Biochemist: The target is the chemotaxis protein CheW from Pseudorhodoferax sp. Leaf265, in a sequence that may be a single domain of it, and the binder is a nanobody. None of the binders discussed here was made or tested; the structures and the effects on binding are all computed predictions. Residues are numbered sequentially along each chain.
Target sequence: MHEGVTHKVLSFELGPETYGIDIRKVQEVRSFESPTPLPDTPDWLLGVTNLRGTVVPIVDLRIRLGLPAQFEQRTVTAVLDLGSRTTGIVVDGVSDVLELRVDDMRALPLGASPDRAGVLGLANVSEHGQTRPLILLDPAALLGHLPQPDSAQAQA
Starting nanobody sequence: QVQLVESGGGLVQAGGSLRLSCAASGLTFSLALMGWFRQAPGKEREFVAAINLFRETDYADSVKGRFTISRDNSKNTQYLQMNSLKPEDTAVYYCAASYRLRSRDEEDFDYWGQGTQVTVSS

The predicted pose of the binder on its target:
């Protein structure tokens, strides 16, 4: 039980800001490879890929958050286990695994706007003796509008 | 395409030390979870140690405090320093790799070496 003590997050960069997601949701980190595009989807849904027999949608988190989306050698796909589904997110790079104490968390006042769906709040984290801000994401909330690739596969 | 090549195995007396190396090619080594498994005669293959891209380490209880895993990303090579060796450490040691962030399960490791024999005599 980690009640009120520590909470580990994978930290990663998107533009000038540092973001974090619960490390327990991260299944894999791998180099970006172009997925198979899907028609009639938002520009931030890059497509799907086959990972060990599972069709996994790939979301470009930089595009989803309105940031520049350049594909460089540091660009990675983090594969997330969101319970009922597996989803890949593309980010500018991964940084570290950081411990986040409950006392370091600050919820956003009045909740997040619809344009910032999936932002849980801000946290201060200690790294090399320095405190820095981190934007906490809930990827399930952020990715709730994805197409249903399982239904498309079943029809074929 | 992915190759994992172990070296450094051999015969050593109990209480001695060996250092295993595993050179990797054909994968993105800097992102990989690198691991060691071993299989003694008549036993199932078991997890020994792993080190991920953030250099977080994981050790089986039977080797904790005696074995140290490390990696050198500039050489695409991982190492297993084995100290205070016991006859029970006798096994074929396998290098393994995965893009999972953490795992002890051999099914989660996609890439395997041919293995190197370590024999610890009494």
The first design carries one mutation, F54Q, in CDR2. In the template, the binder's Phe54 packs against the target's Leu10, Val94, Asp96 and Val97. Can glutamine hold that spot?

Structural biologist: The design scores far below the template in predicted binding, and its pose is too uncertain to read any contacts for Gln54. A likely reason is polarity: glutamine gives up an aromatic surface that sat against a mostly greasy patch. The template stays as it was.

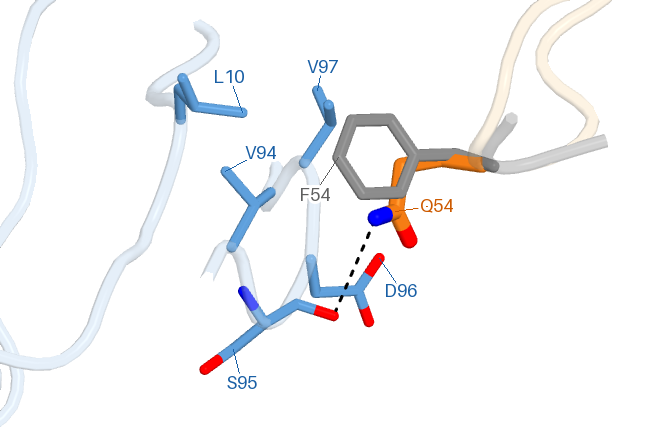
Close-up of F54Q, with the old side chain gray, the new one orange and target residues Leu10, Val94, Ser95, Asp96 and Val97 blue. Dashes in these pictures mark polar contacts in a single prediction; the text goes by what most predictions agree on, which may be fewer bonds.

Biochemist: Now two CDR3 mutations together, Y99F/L101V. The binder's Tyr99 pairs backbone to backbone with the target's Val29 and packs on Arg30. Leu101 packs on Ile23 and Val26 and makes a backbone pair with Gln27. What happens when one loses a hydroxyl and the other gets smaller?

Structural biologist: This design is predicted to bind better than the template, so both mutations are carried forward. Phe99 keeps every contact Tyr99 had, which suggests that the hydroxyl was not needed. Val101 keeps its backbone pair with Gln27 and now packs on Val26, Gln27 and Glu28, while the binder's Arg100 gains a salt bridge with the target's Glu28. The two mutations were not separated, so neither can claim the gain.

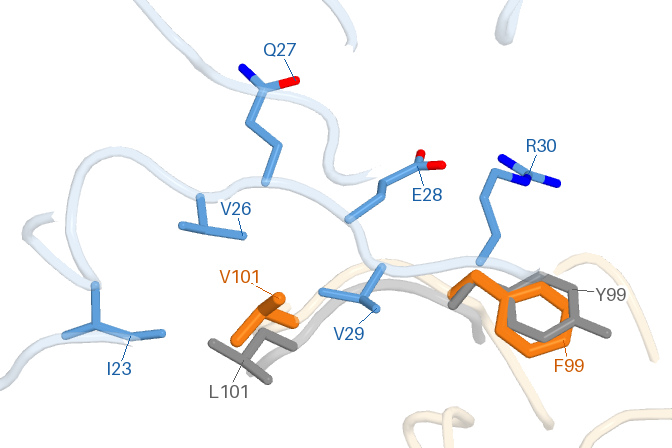
Close-up of Y99F/L101V with target residues Ile23, Val26, Gln27, Glu28, Val29 and Arg30.

Biochemist: Back to CDR2, with a partner in CDR3: F54M/R102M. Phe54 lies on the target's Leu10, Ile23, Asp96 and Val97, and Arg102 makes only marginal contact with Ile23. Methionine is at least hydrophobic, unlike glutamine. Does that help?

Structural biologist: The pair scores below the template, though not by the widest of margins. The model does not settle on a reliable pose, so the methionines' contacts are unknown. Losing the aromatic ring at 54 may matter, but Arg102 changed too, and the drop cannot be assigned to either mutation.

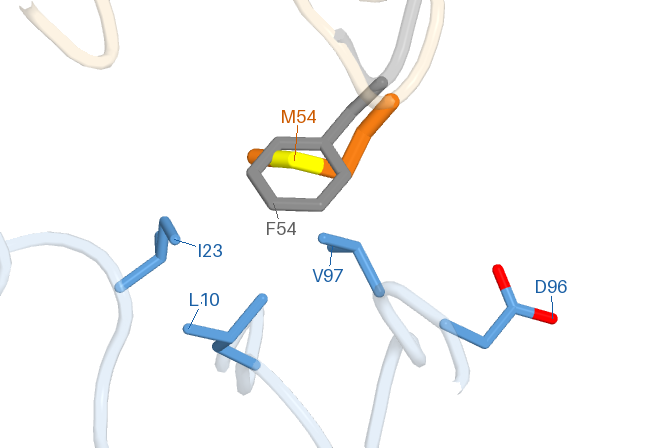
Close-up of F54M with target residues Leu10, Ile23, Asp96 and Val97.

Biochemist: D110Y is a single mutation near the end of CDR3. The binder's Asp110 forms a salt bridge with the target's Arg52. Could a tyrosine take over by stacking on that arginine?

Structural biologist: The prediction puts it far below the template, with no dependable placement for Tyr110. Tyrosine has no negative charge to offer Arg52, so the loss of the salt bridge is the simplest explanation. Asp110 stays.

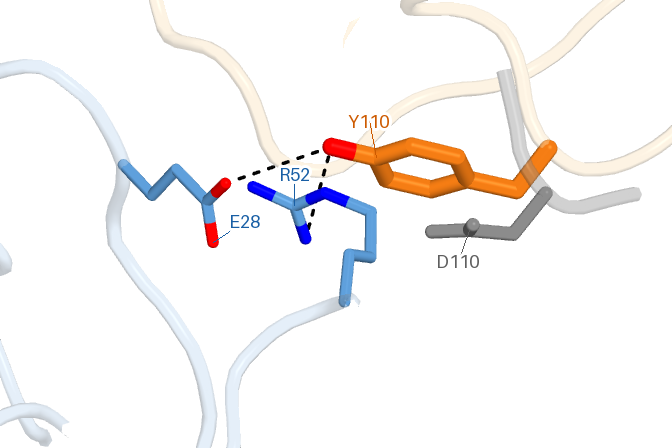
Close-up of D110Y with target residues Glu28 and Arg52.

Biochemist: F99G strips position 99 of its side chain. Phe99 packs on the target's Arg30 and shares a backbone pair with Val29, which a glycine could in principle still make. How much does the ring matter?

Structural biologist: A great deal, by this prediction: the design falls far below the template, and its binding pose is not trustworthy. Glycine has nothing to pack on Arg30, which probably accounts for much of the fall.

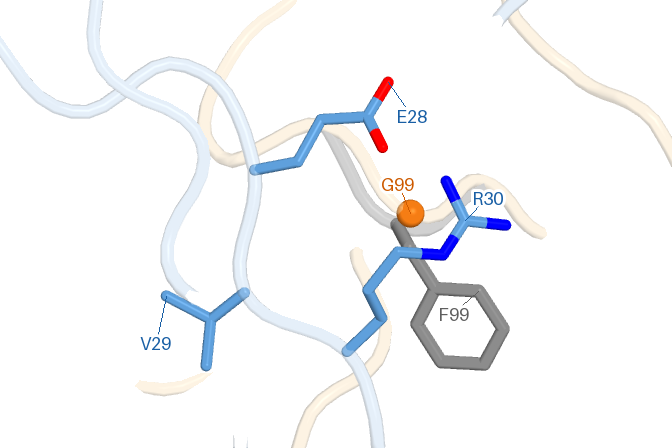
Close-up of F99G, laid onto the earlier design's pose, with target residues Glu28, Val29 and Arg30.

Biochemist: Beside Phe54 in CDR2 is Leu53, which packs on the target's Val29. The mutation is L53R, trading a greasy side chain for a long, positively charged one.

Structural biologist: Predicted binding is far weaker than the template's, and the model offers no firm contacts for Arg53. A charge set against hydrophobic Val29, with the target's Arg30 nearby in sequence, is plausibly unwelcome. Leu53 remains.

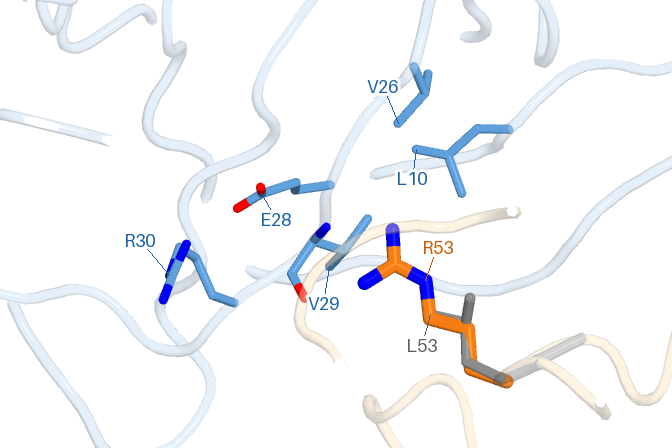
Close-up of L53R, laid onto the earlier design's pose, with target residues Leu10, Val26, Glu28, Val29 and Arg30.

Biochemist: The next design, L31A/F99D, touches two loops. Leu31 in CDR1 packs on the target's Arg30, and so does Phe99, which also has its backbone pair with Val29. Might an aspartate at 99 attract Arg30 instead?

Structural biologist: Any such attraction is not enough in the prediction, which lands far below the template without a credible pose. Both mutations remove bulk that packed on Arg30, a likely part of the problem. How the loss divides between them is unknown.

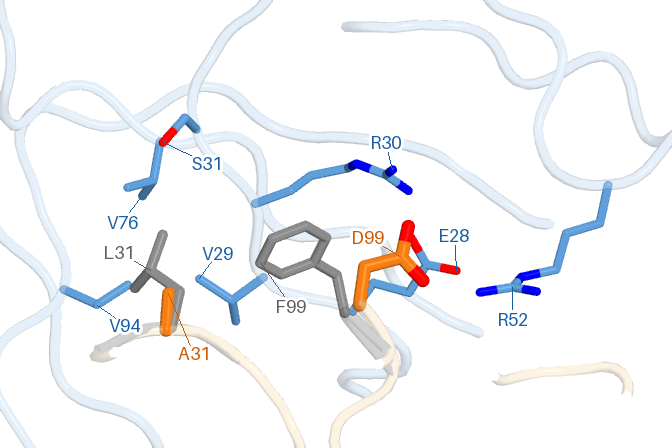
Close-up of L31A/F99D, laid onto the earlier design's pose, with target residues Glu28, Val29, Arg30, Ser31, Arg52, Val76 and Val94.

Biochemist: Two CDR3 arginines change in R100K/R102G. Arg100 packs on the target's Glu28 and forms a salt bridge with it, although it also sits near the like-charged Arg52. Arg102 only grazes Ile23. Lysine keeps the charge at 100, so is the salt bridge safe?

Structural biologist: It cannot be confirmed, because the predicted pose is unreliable, and the design scores far below the template. Keeping the positive charge at 100 does not rescue this pair. Since Arg102 had so little contact, the contacts do not fully explain so large a drop.

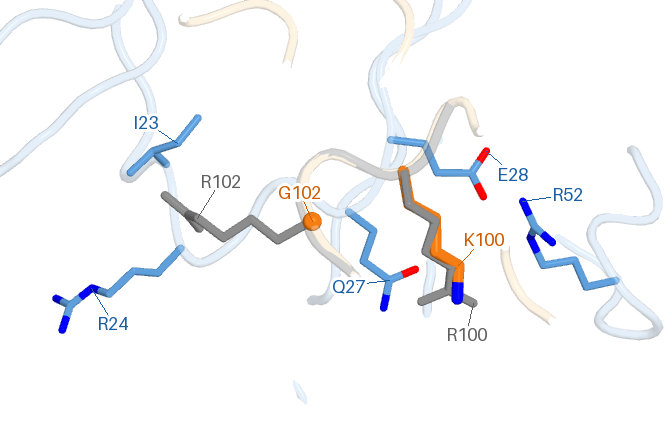
Close-up of R100K/R102G with target residues Ile23, Arg24, Gln27, Glu28 and Arg52, the variant laid onto the earlier design's pose.

Biochemist: Then R100T tests position 100 alone. It removes the charge that pairs with the target's Glu28, but also the one crowding Arg52.

Structural biologist: The design scores below the template, a clear loss but not among the largest. Thr100 has no confidently modelled contacts. Short, uncharged threonine cannot form the salt bridge with Glu28, and that loss seems to outweigh any relief near Arg52.

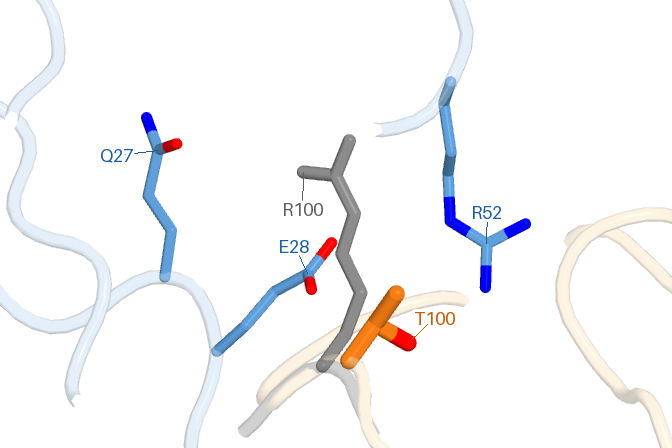
Close-up of R100T with target residues Gln27, Glu28 and Arg52.

Biochemist: S98N/D110E again works at the two ends of CDR3. The binder's Ser98 has only slight contact with the target's Arg52, while Asp110 holds its salt bridge with that same arginine. Does one extra carbon in the acid make a difference?

Structural biologist: The pair is predicted to bind better than the template and replaces it, so both mutations are kept. Glu110 forms salt bridges with Arg30 as well as Arg52, despite lying near the like-charged Glu28. Its longer side chain probably helps it reach both. Asn98 has no steady contact with the target. Elsewhere there is a trade: Arg102 gains a hydrogen bond to the backbone of Val26, but Arg100 loses its salt bridge with Glu28. The gain belongs to the pair.

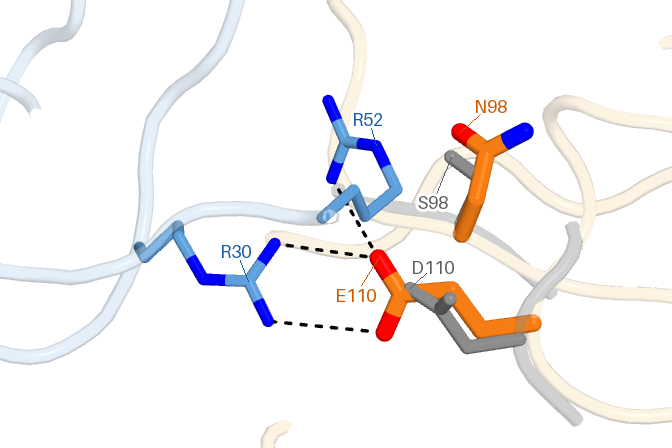
Close-up of S98N/D110E with target residues Arg30 and Arg52.

Biochemist: In CDR1, consider T28S/L31W. Thr28 hydrogen-bonds to the target's Ser31, and Leu31 packs on Arg30 and Val76. Serine keeps a hydroxyl, and tryptophan offers more surface.

Structural biologist: The extra surface does not pay off: the design scores far below the template, and its pose is left unresolved. Tryptophan may simply be too bulky for the space leucine fills. Thr28 changed at the same time, so that remains a guess.

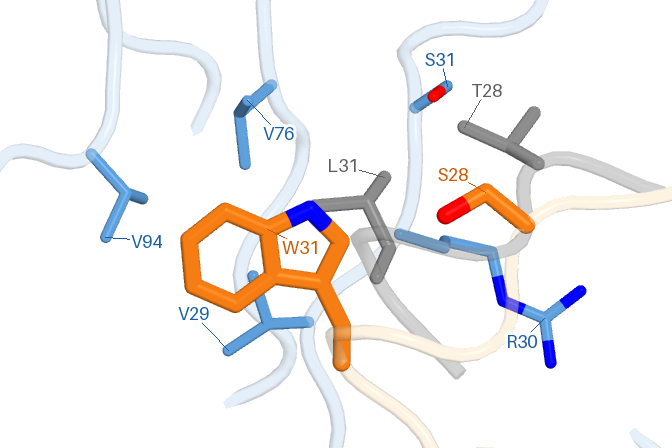
Close-up of T28S/L31W with target residues Val29, Arg30, Ser31, Val76 and Val94.

Biochemist: F54L/R100W shrinks one side chain and enlarges another. Phe54 packs on the target's Leu10, Asp96 and Val97; Arg100 packs on Glu28 and lies close to Arg52.

Structural biologist: Predicted binding drops far below the template. Here the new contacts are visible: Leu54 packs on Ile23 and Val97, no longer reaching Leu10 or Asp96, while Trp100 packs on Gln27 and Arg52. Arg102 also loses its hydrogen bond to the backbone of Val26. The smaller side chain at 54 may cover less of the patch, but the two mutations cannot be told apart.

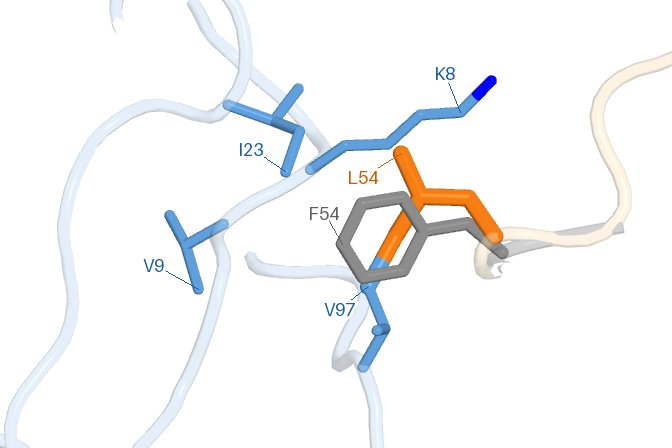
Close-up of F54L, the old binder laid onto the new pose, with target residues Lys8, Val9, Ile23 and Val97.

Biochemist: V101W is on its own. Val101 packs on the target's Ile23, Val26 and Gln27, and pairs through its backbone with Gln27. Would a large aromatic side chain gain more?

Structural biologist: It scores far below the template, with no contacts that can be trusted. Size is the probable culprit, since tryptophan is much larger than the valine that fits there. Val101 stays.

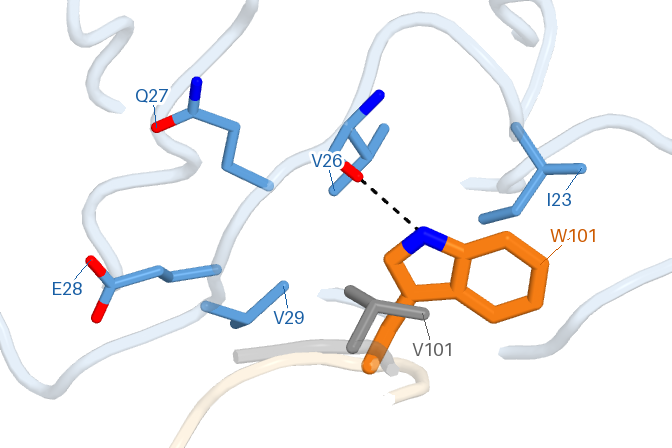
Close-up of V101W with target residues Ile23, Val26, Gln27, Glu28 and Val29.

Biochemist: F99R/R102L moves a positive charge from one CDR3 position to another. Phe99 packs on the target's Arg30 and has its backbone pair with Val29; Arg102 hydrogen-bonds to the backbones of Ile23 and Val26.

Structural biologist: This, too, falls far below the template, and the modelled pose is not secure. Arg99 would bring a positive charge towards Arg30, and Leu102 cannot make a side-chain hydrogen bond. Either could contribute, and the design does not say which dominates.

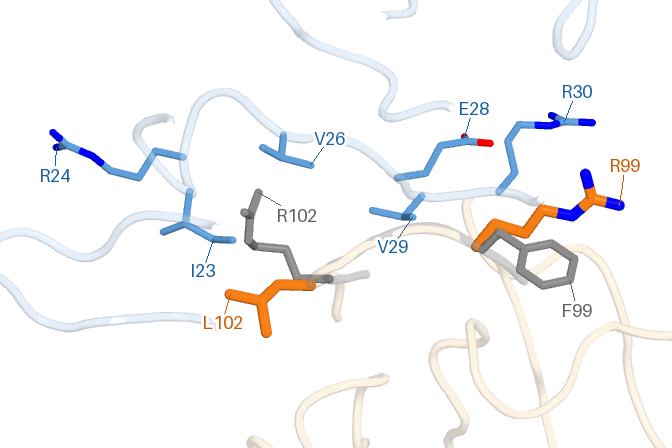
Close-up of F99R/R102L with target residues Ile23, Arg24, Val26, Glu28, Val29 and Arg30.

Biochemist: F99G returns, this time on the template that also carries S98N/D110E. Phe99 has the same contacts as before, with Val29 and Arg30. Does Glu110's reach to Arg30 make the ring dispensable?

Structural biologist: It does not. The score is again far below the template, and again the pose is unclear. The repeat supports the earlier inference that the side chain packing on Arg30 is important.

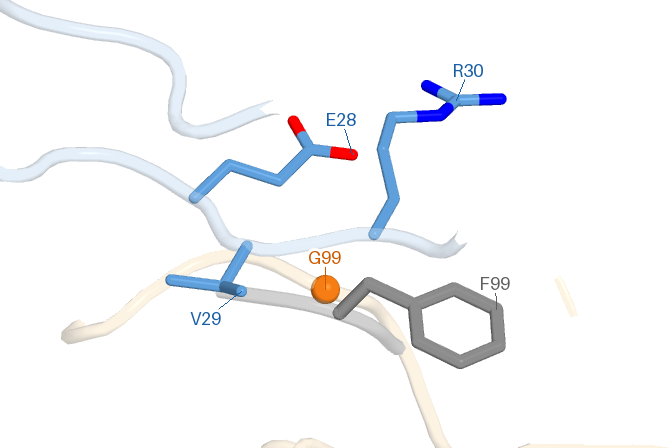
Close-up of F99G with target residues Glu28, Val29 and Arg30.

Biochemist: Position 53 comes up again with L53F. Leu53 packs on the target's Val29, and phenylalanine is larger but still hydrophobic.

Structural biologist: The design is predicted to bind better than the template and takes its place. Phe53 packs on Leu10, Val29 and Val97, so the larger ring appears to cover more of the greasy surface. There are costs: Phe54 no longer packs on Leu10, and Arg102 loses its hydrogen bond to Val26's backbone and sits near like-charged Lys8.

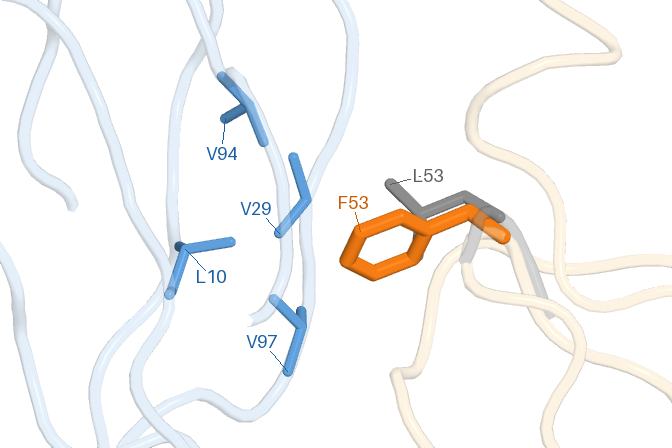
Close-up of L53F with target residues Leu10, Val29, Val94 and Val97.

Biochemist: L31S tests CDR1's leucine without a partner. Leu31 now packs on the target's Val29 and Arg30.

Structural biologist: The prediction is far below the template, and no pose is reliable enough to place Ser31. Serine is small and polar, so it probably gives up the hydrophobic packing. The template keeps Leu31.

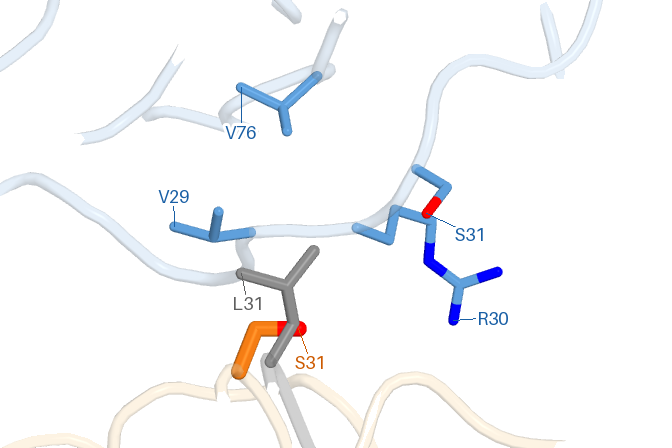
Close-up of L31S with target residues Val29, Arg30, Ser31 and Val76.

Biochemist: Which design ends up on top, and what does it carry?

Structural biologist: The best overall is the template with L53F/S98N/Y99F/L101V/D110E, predicted to bind far better than the starting nanobody, with a confidently modelled interface.
Final nanobody sequence: QVQLVESGGGLVQAGGSLRLSCAASGLTFSLALMGWFRQAPGKEREFVAAINFFRETDYADSVKGRFTISRDNSKNTQYLQMNSLKPEDTAVYYCAANFRVRSRDEEDFEYWGQGTQVTVSS

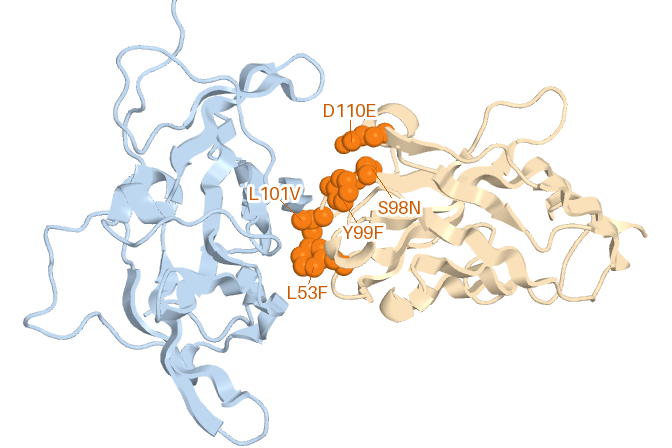
The whole final complex, with the target pale blue, the binder pale orange and the side chains that differ from the start shown as orange spheres.

Biochemist: So what does this target want from a binder?

Structural biologist: The predictions favor hydrophobic side chains over its greasy patch of Leu10, Ile23, Val29 and Val97. At 53, phenylalanine beats leucine, and arginine fares badly. At 54, keep phenylalanine: glutamine fails alone, while methionine and leucine were tried only with partners. Leu31 should stay, since serine alone costs a great deal; alanine and tryptophan also sat in losing pairs.

In CDR3, position 99 needs an aromatic side chain against Arg30. Glycine fails twice, and aspartate and arginine fail in pairs. Position 101 suits a modest hydrophobic residue such as valine, not tryptophan. Position 110 calls for an acid facing Arg30 and Arg52; glutamate looks good, though it arrived with S98N, and tyrosine does poorly. Arginine is the safest choice at 100, where threonine alone loses.

Less is certain at 28 and 102, which changed only alongside other residues. Overall, avoid putting polar or charged groups on the greasy patch, removing the acid near the arginines, or forcing in bulk where a smaller side chain already fits.